# Swapping side chains on a nanobody against Fusobacterium YoeB

The target was the putative mRNA interferase YoeB from Fusobacterium: MDNYKWNPDGWREYLNWVAQNKINIVEKIINLIEDILKNGALKGIGKPERLKHTKNKILYSRRIDQYNRLIYGIEAETNKPYFISCIGHYKNLKEILKRVEDIELK

The starting nanobody, numbered sequentially along its chain, was: QVQLVESGGGSVQAGGSLRLSCVASGDINDDYAMGWFRQAPGKEREGVAALLLSDGEAYYADSVKGRFTVSLDNAKNTVYLQMNSLKPEDTALYYCAAFTRRGGSGSYERFLQYWGQGTQVTVSA

Folding the sequences together gives this model.
């Protein structure tokens, strides 16, 4: 049934974009998710890159706009995308790493 | 699958109140959010309010803050939209939607979560 899932806090961020009618941001996020499902973590639109200094967690980002990034990983057990955050830059890596401390990523 | 049925629309004079209901059935659970959207003739559909089924945390568009309240009755799987101080610009077809944080296959299905048929709200001057 599930081809991907959101971390609960990332999901709250996405819903806030929806509720605030940030249509261009919501559409961009959807397009990025679809591209990740089609092309994998590091190939495709949104300038995909692997994040540095993430300890033993393999994390990726894609550009939503000049202020916002989609942060994600690939769940090791299922080989499915796991979406972690969609607001701001990854400069808050401590918070991002906390969101995935119990998830094995590859 | 989730089915959504809206009700409670109608006509009121400016300053009046209406309460919309959305009953959810099917495979709905705490991984969902539910919300209200509206579309006036010739305009794009816009979000109005949403809440998380897990804890009831609510989100509002700026244009309705302080006037509209979204709430959840878990026992009935029902979300309400209380609309107070209605204005003519609130006239629209109001849709209930449900969104899950778990995705399915196929690209377009993630755009098309679950939607109801809509209920008309008309606010006269």
């Amino acid at each position: 049934m599930d081809n991907y899932k959101w971390n609960p806090d990332g999901w709250r961020e996405y819903l806030n974009w929806v509720a605030q009618n940030k249509i261009n941001i919501v559409e961009k996020i959807i397009n990025l998710i679809e591209d990740i499902l089609k092309n994998g973590a590091l190939k495709g639109i949104g300038k995909p890159e692997r994040l540095k200094h993430t300890k033993n967690k393999i994390l990726y980002s894609r550009r939503i706009d000049q202020y916002n990034r989609l942060i994600y990983g690939i769940e090791a057990e299922t080989n499915k995308p796991y979406f972690i955050s969609c607001i701001g830059h990854y400069k808050n890596l401590k918070e991002i790493l906390k969101r995935v401390e119990d998830i094995e990523l590859k | 699958q989730v089915q959504l049925v809206e009700s409670g629309g109608g006509s009121v004079q400016a300053g009046g109140s209406l309460r919309l209901s959305c009953v959810a059935s099917g495979d709905i659970n705490d991984d969902y959010a539910m919300g209200w959207f509206r579309q006036a003739p010739g305009k794009e559909r816009e979000g109005v309010a949403a809440l998380l089924l897990s804890d009831g945390e609510a989100y509002y568009a700026d244009s309705v803050k302080g006037r509209f309240t979204v709430s959840l009755d878990n026992a009935k799987n029902t979300v309400y939209l209380q609309m107070n101080s209605l204005k003519p610009e609130d006239t629209a077809l109001y849709y209930c939607a449900a969104f899950t944080r778990r995705g399915g296959s196929g690209s377009y299905e993630r755009f098309l979560q679950y939607w109801g048929q809509g209920t008309q709200v008309t606010v006269s001057a």

Nothing was measured in a lab; every structure and outcome was a model's prediction.

## 1. R102L and G103Y

The CDR3 swaps R102L and G103Y were predicted to weaken binding. Binder R102 had formed a salt bridge with target D2, while G103 had made backbone hydrogen bonds with target N3 and Y4. The mutant could not be placed reliably, so the lost charge and the added bulk were both only suspects. The starting sequence remained the working design.

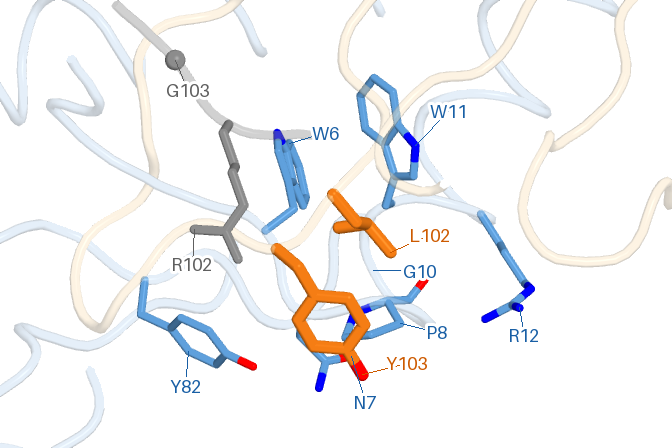
R102L and G103Y are overlaid on the earlier pose, with old side chains gray, new ones orange, and target residues including W6, P8 and W11 blue. The close-ups each come from a single predicted structure, whose polar contacts are dashed; the text follows the consensus of the predictions, so the two can differ.

## 2. F99L and T100S

Making F99L and T100S in CDR3 was computed to be favorable. Binder F99 had rested against target W11, whereas L99 reached both W11 and Y14 on the same helix. Position 100 only grazed W11 either way. Elsewhere, binder R110 gained contact with target I30 and a salt bridge to E34. Leucine may have fitted the aromatic pair better, although neither swap was tested alone. Both entered the working design.

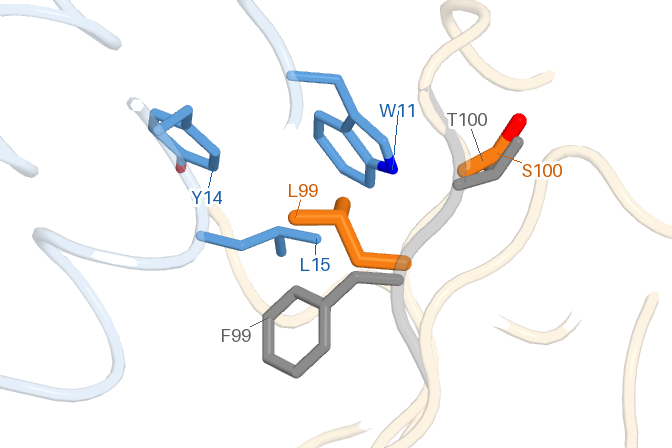
F99L and T100S are shown beside target W11, Y14 and L15.

## 3. R110G and F111R

Further along CDR3, R110G and F111R were predicted to destabilize the complex severely. Binder R110 had engaged target I30, N31 and E34; glycine offered only a backbone hydrogen bond to Y14. Binder F111 had covered target V26 and I30, while arginine merely brushed Y14 and I30. Losing a salt bridge and bringing a charge to a hydrophobic patch could both have hurt. Neither swap was kept.

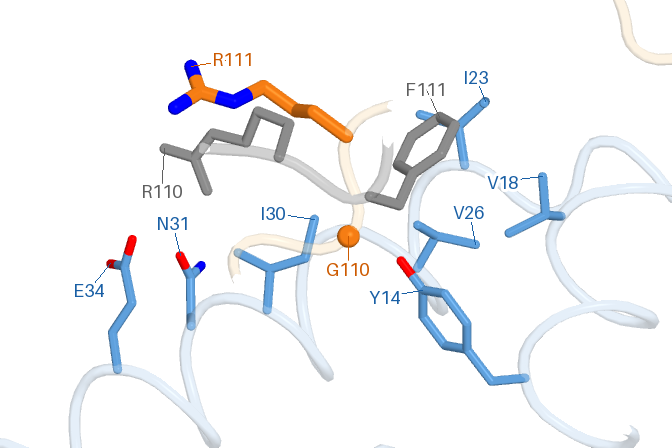
R110G and F111R appear with target residues including Y14, V26, I30 and E34.

## 4. L52P

The CDR2 mutant L52P was less likely to bind, by the model. Leucine had lain against target R12 and L15, but proline reached only L15, and binder E57 lost its salt bridge to R12. Proline's short reach and restricted backbone may have loosened the loop's hold on this helix. The working design retained L52.

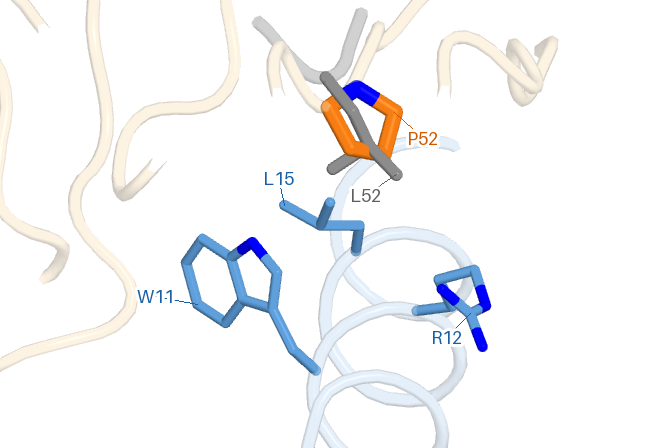
L52P is shown with target W11, R12 and L15.

## 5. R101Y and G103N

Predicted binding weakened sharply with R101Y and G103N in CDR3. Binder R101 had hydrogen-bonded to the backbone of target W6 through both its main chain and its side chain, while leaning on W11. Binder G103 had paired with the backbone of target Y4. Either swap might have disturbed this pairing along the target's strand, but the mutant gave no dependable structure to check. It was discarded.

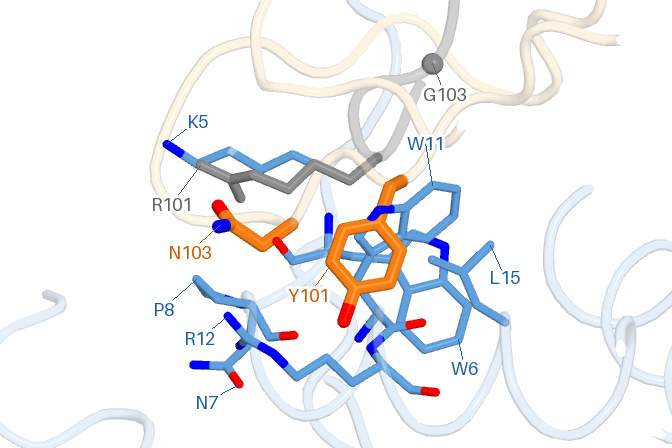
R101Y and G103N are superimposed on the earlier pose near target K5, W6, P8 and W11.

## 6. D55Y

In CDR2, D55Y was computed to be highly unfavorable. Aspartate had formed a salt bridge with target R12, whereas tyrosine lay against P8 and R12 without offering an opposite charge. The separate bridge between binder R110 and target E34 also disappeared. The new packing apparently could not repay the lost charge pairs, and D55 stayed.

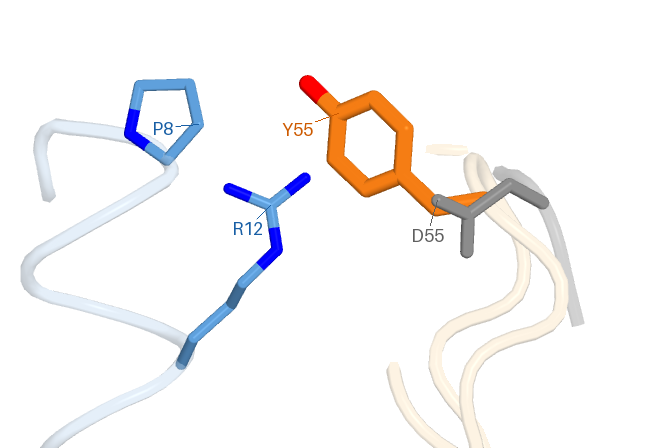
D55Y is drawn next to target P8 and R12.

## 7. R101H and R110Y

The CDR3 mutant carrying R101H and R110Y was far less likely to bind, by the model. Binder R101 had held target W6 and W11, and R110 had reached I30, N31 and E34. Neither ring reproduces arginine's flexible reach and steady positive charge, which may explain the result, though no trustworthy pose emerged. Both arginines were retained.

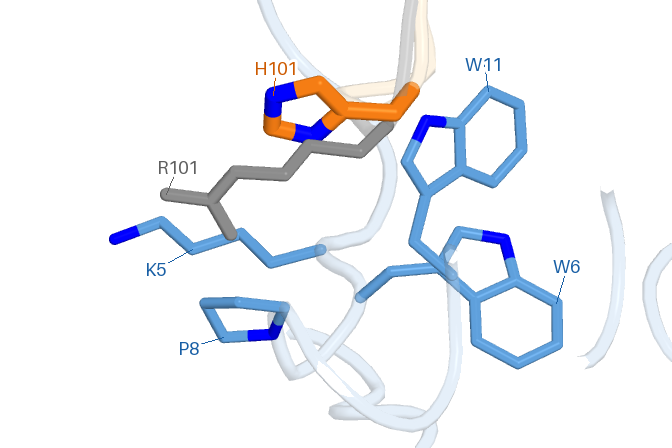
R101H is shown among target K5, W6, P8 and W11.

## 8. D31G and S105V

Combining D31G in CDR1 with S105V in CDR3 was predicted to weaken binding greatly. Binder D31 had only skimmed target W11, S105 had lacked a consistent partner, and the mutant's placement was uncertain. The contacts therefore did not explain the loss. Altered loop shape was one possibility, since glycine frees a backbone and branched valine constrains it. The working design was unchanged.

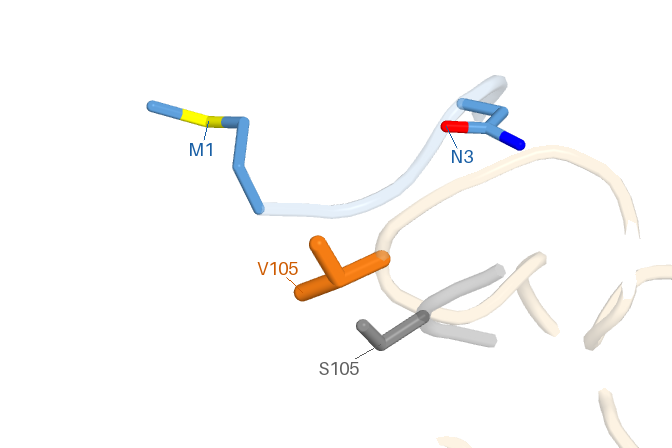
S105V appears with target M1 and N3.

## 9. R101L

The single CDR3 swap R101L was predicted to destabilize the complex. The nanobody adopted a different pose, in which leucine made only glancing contact with target Y4, I30 and E34, replacing arginine's hydrogen bonds to W6 and contact with W11. This suggested that R101 helped set the binder's orientation in a way that a purely hydrophobic side chain could not. The swap was dropped.

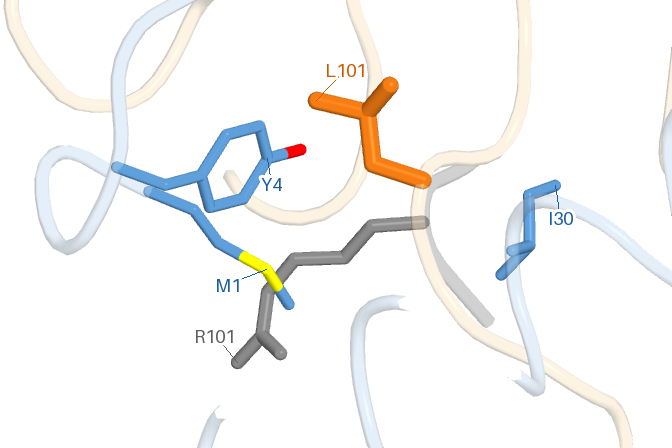
R101L is shown with the old binder overlaid on the new pose, near target M1, Y4 and I30.

## 10. R101T

At the same position, R101T was computed to be strongly unfavorable. The model found no convincing arrangement for this complex. Threonine can donate a hydrogen bond, but it was probably too short to reach the backbone of target W6 while also lying along W11, as arginine had. R101 remained in the working design.

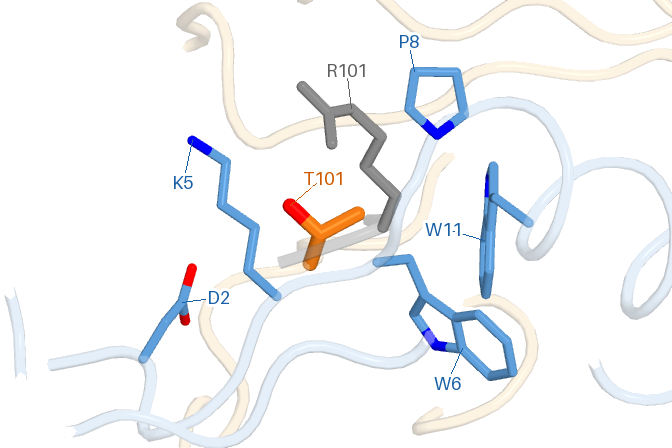
R101T is drawn with target residues including W6, P8 and W11.

## 11. Y59E and S107T

With Y59E in CDR2 and S107T in CDR3, the model judged binding less likely. Binder Y59 had rested on target N16, whereas glutamate barely reached R12, N16 and A19 and formed no salt bridge. Position 107 had no regular contact before or after. Binder R110 also lost its hold on target I30, N31 and E34, suggesting that the effects spread beyond the swapped sites. Neither swap was carried forward.

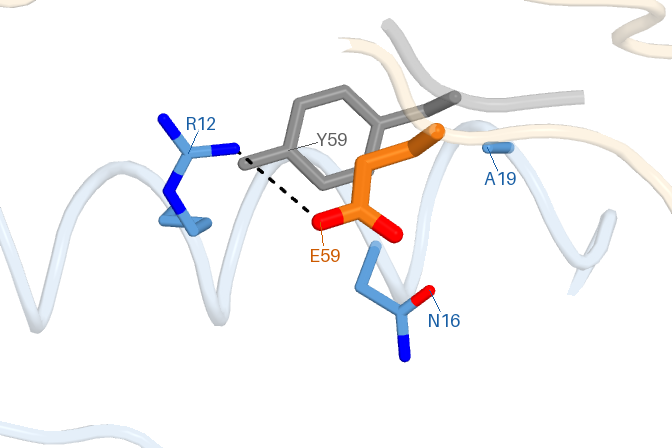
Y59E is shown beside target R12, N16 and A19.

## 12. S100F and Y108V

The CDR3 pair S100F and Y108V was predicted to destabilize the complex greatly. Binder S100 had touched target W11 only lightly, and Y108 had made no persistent contact. With no reliable pose for the mutant, the contacts left the result unexplained, although such large changes in size might have reshaped the loop. The pair was set aside.

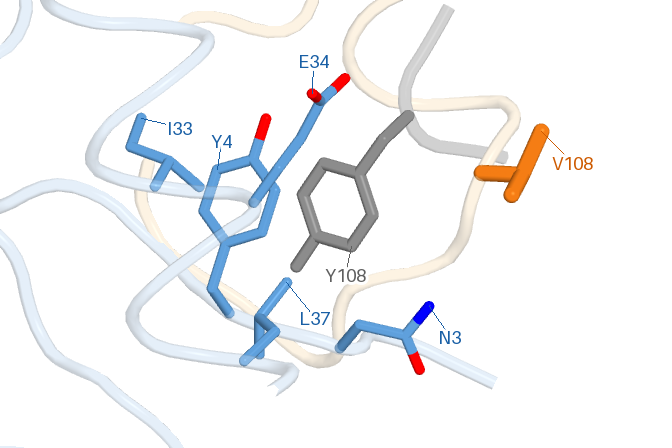
Y108V is overlaid on the earlier pose near target N3, Y4, I33, E34 and L37.

## 13. Y108F and F111Y

Y108F and F111Y, both in CDR3, left predicted binding about the same. Binder F108 settled against target I30, where tyrosine had lacked a steady contact. Binder Y111 kept target V26, gave up I30, and added I23 and E27, hydrogen-bonding to the latter. The rings seemed to cover the helix differently for no net gain, so the working design stayed as it was.

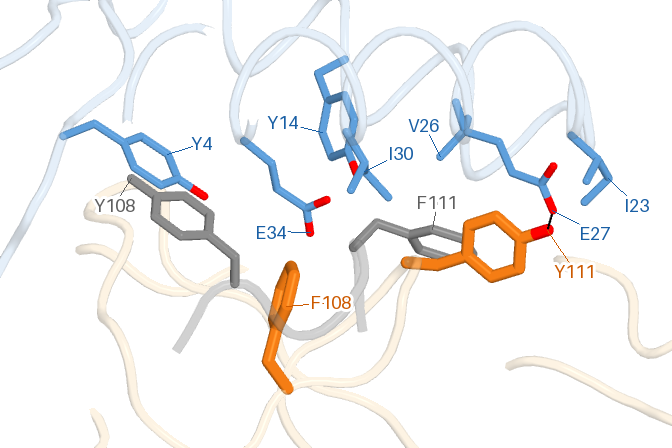
Y108F and F111Y appear with target residues including I23, V26, E27 and I30.

## 14. Y59L and G104S

Y59L in CDR2 and G104S in CDR3 were together predicted to strengthen binding. Binder position 59 moved from polar target N16 to hydrophobic L15, a natural partner for leucine. Binder G104 had only brushed target M1 and N3, whereas serine hydrogen-bonded to the M1 backbone. Binder R101 also gained contact with target P8. Either swap could have supplied the benefit, and both joined the working design.

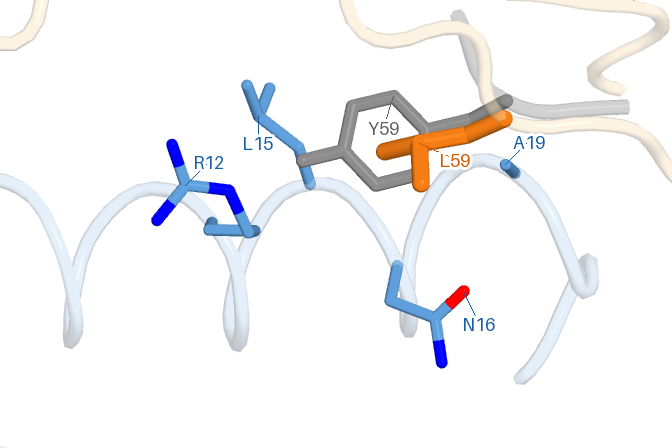
Y59L is shown with target R12, L15, N16 and A19.

## 15. R101Y

Made alone, the CDR3 swap R101Y left the nanobody far less likely to bind, by the model. Arginine had bonded to the backbone of target W6 and lain against P8 and W11; the tyrosine mutant could not be positioned with confidence. In this background, R101Y was thus damaging without G103N, perhaps because a rigid ring could not reproduce arginine's hydrogen-bond geometry. R101 was kept.

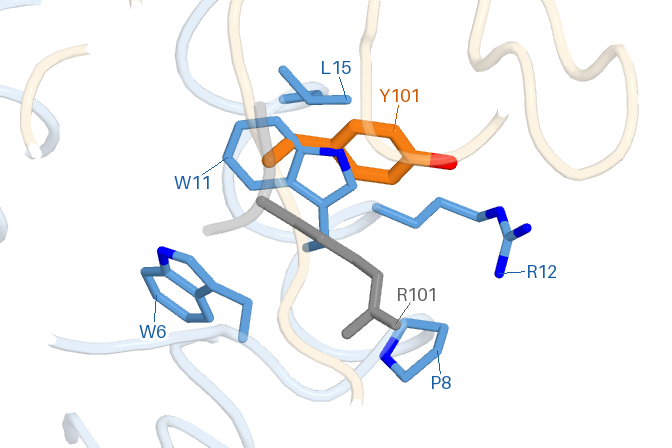
R101Y is superimposed on the earlier pose beside target W6, P8, W11, R12 and L15.

## 16. E109T

The CDR3 swap E109T was predicted to stabilize the complex. Neither residue touched the target consistently, so the effect was presumably indirect. Binder L99 regained contact with target Y14, S104 settled against N3, and S105 formed a hydrogen bond to E34, while binder R110 left target I30. The loop may have reseated itself, though the contacts did not reveal why. T109 was adopted.

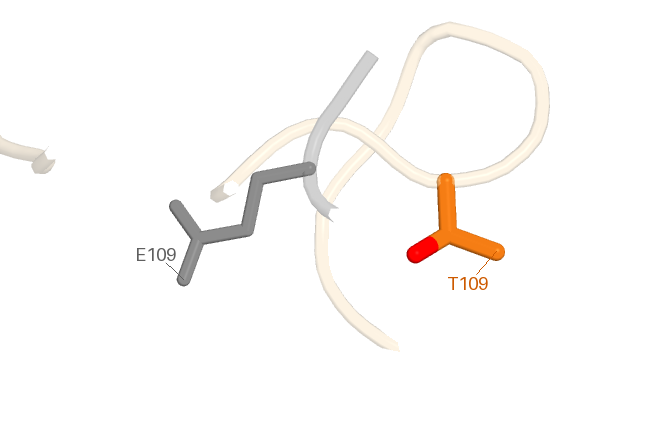
E109T is shown with the old binder overlaid on the new pose and no target residue near enough to draw.

## The final design

The best design carried Y59L, F99L, T100S, G104S and E109T. Its interface was confidently modelled, and it was predicted to be far more likely to bind than the starting nanobody.

Its sequence was: QVQLVESGGGSVQAGGSLRLSCVASGDINDDYAMGWFRQAPGKEREGVAALLLSDGEALYADSVKGRFTVSLDNAKNTVYLQMNSLKPEDTALYYCAALSRRGSSGSYTRFLQYWGQGTQVTVSA

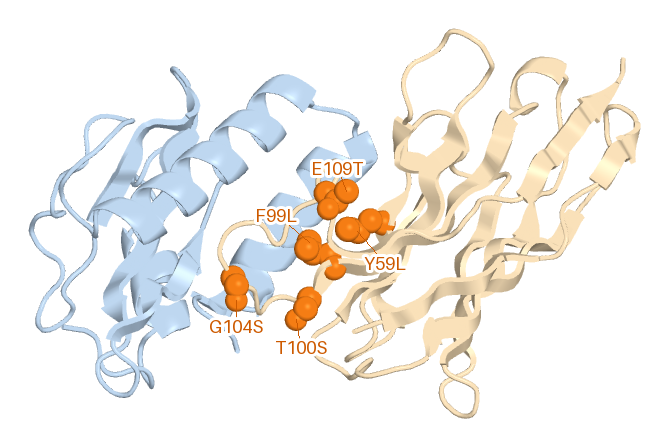
The whole final complex is shown with the target pale blue, the binder pale orange, and side chains that differ from the start as orange spheres.

## What this target wants from a binder

Along the target's N-terminal strand, the predictions most clearly favored arginine at binder position 101, bonding to the W6 backbone and lying against P8 and W11. Leucine, threonine and tyrosine each weakened predicted binding on their own. Binder R102 and G103 extended this contact, and serine at 104 added hydrogen bonds, though these three were only changed in double mutants.

On the target helix bearing W11, Y14 and L15, the predictions favored leucines at binder positions 52, 59 and 99, with the last two supported only by paired swaps. Target R12 appeared to prefer acidic neighbors: binder E57 held the salt bridge in the final model, and replacing D55 had been costly earlier.

On the target helix bearing V26 and I30, the predictions favored aromatic rings at binder positions 108 and 111, and tolerated exchanging tyrosine and phenylalanine between them. Target E34 took polar partners, first binder R110 and finally S105 and the G106 backbone.

The predictions argued against proline at 52 and, less certainly, against glutamate at 59 or arginine at 111. They also favored care at loop positions with little target contact, where drastic paired swaps were heavily penalized but threonine at 109 was preferred over glutamate.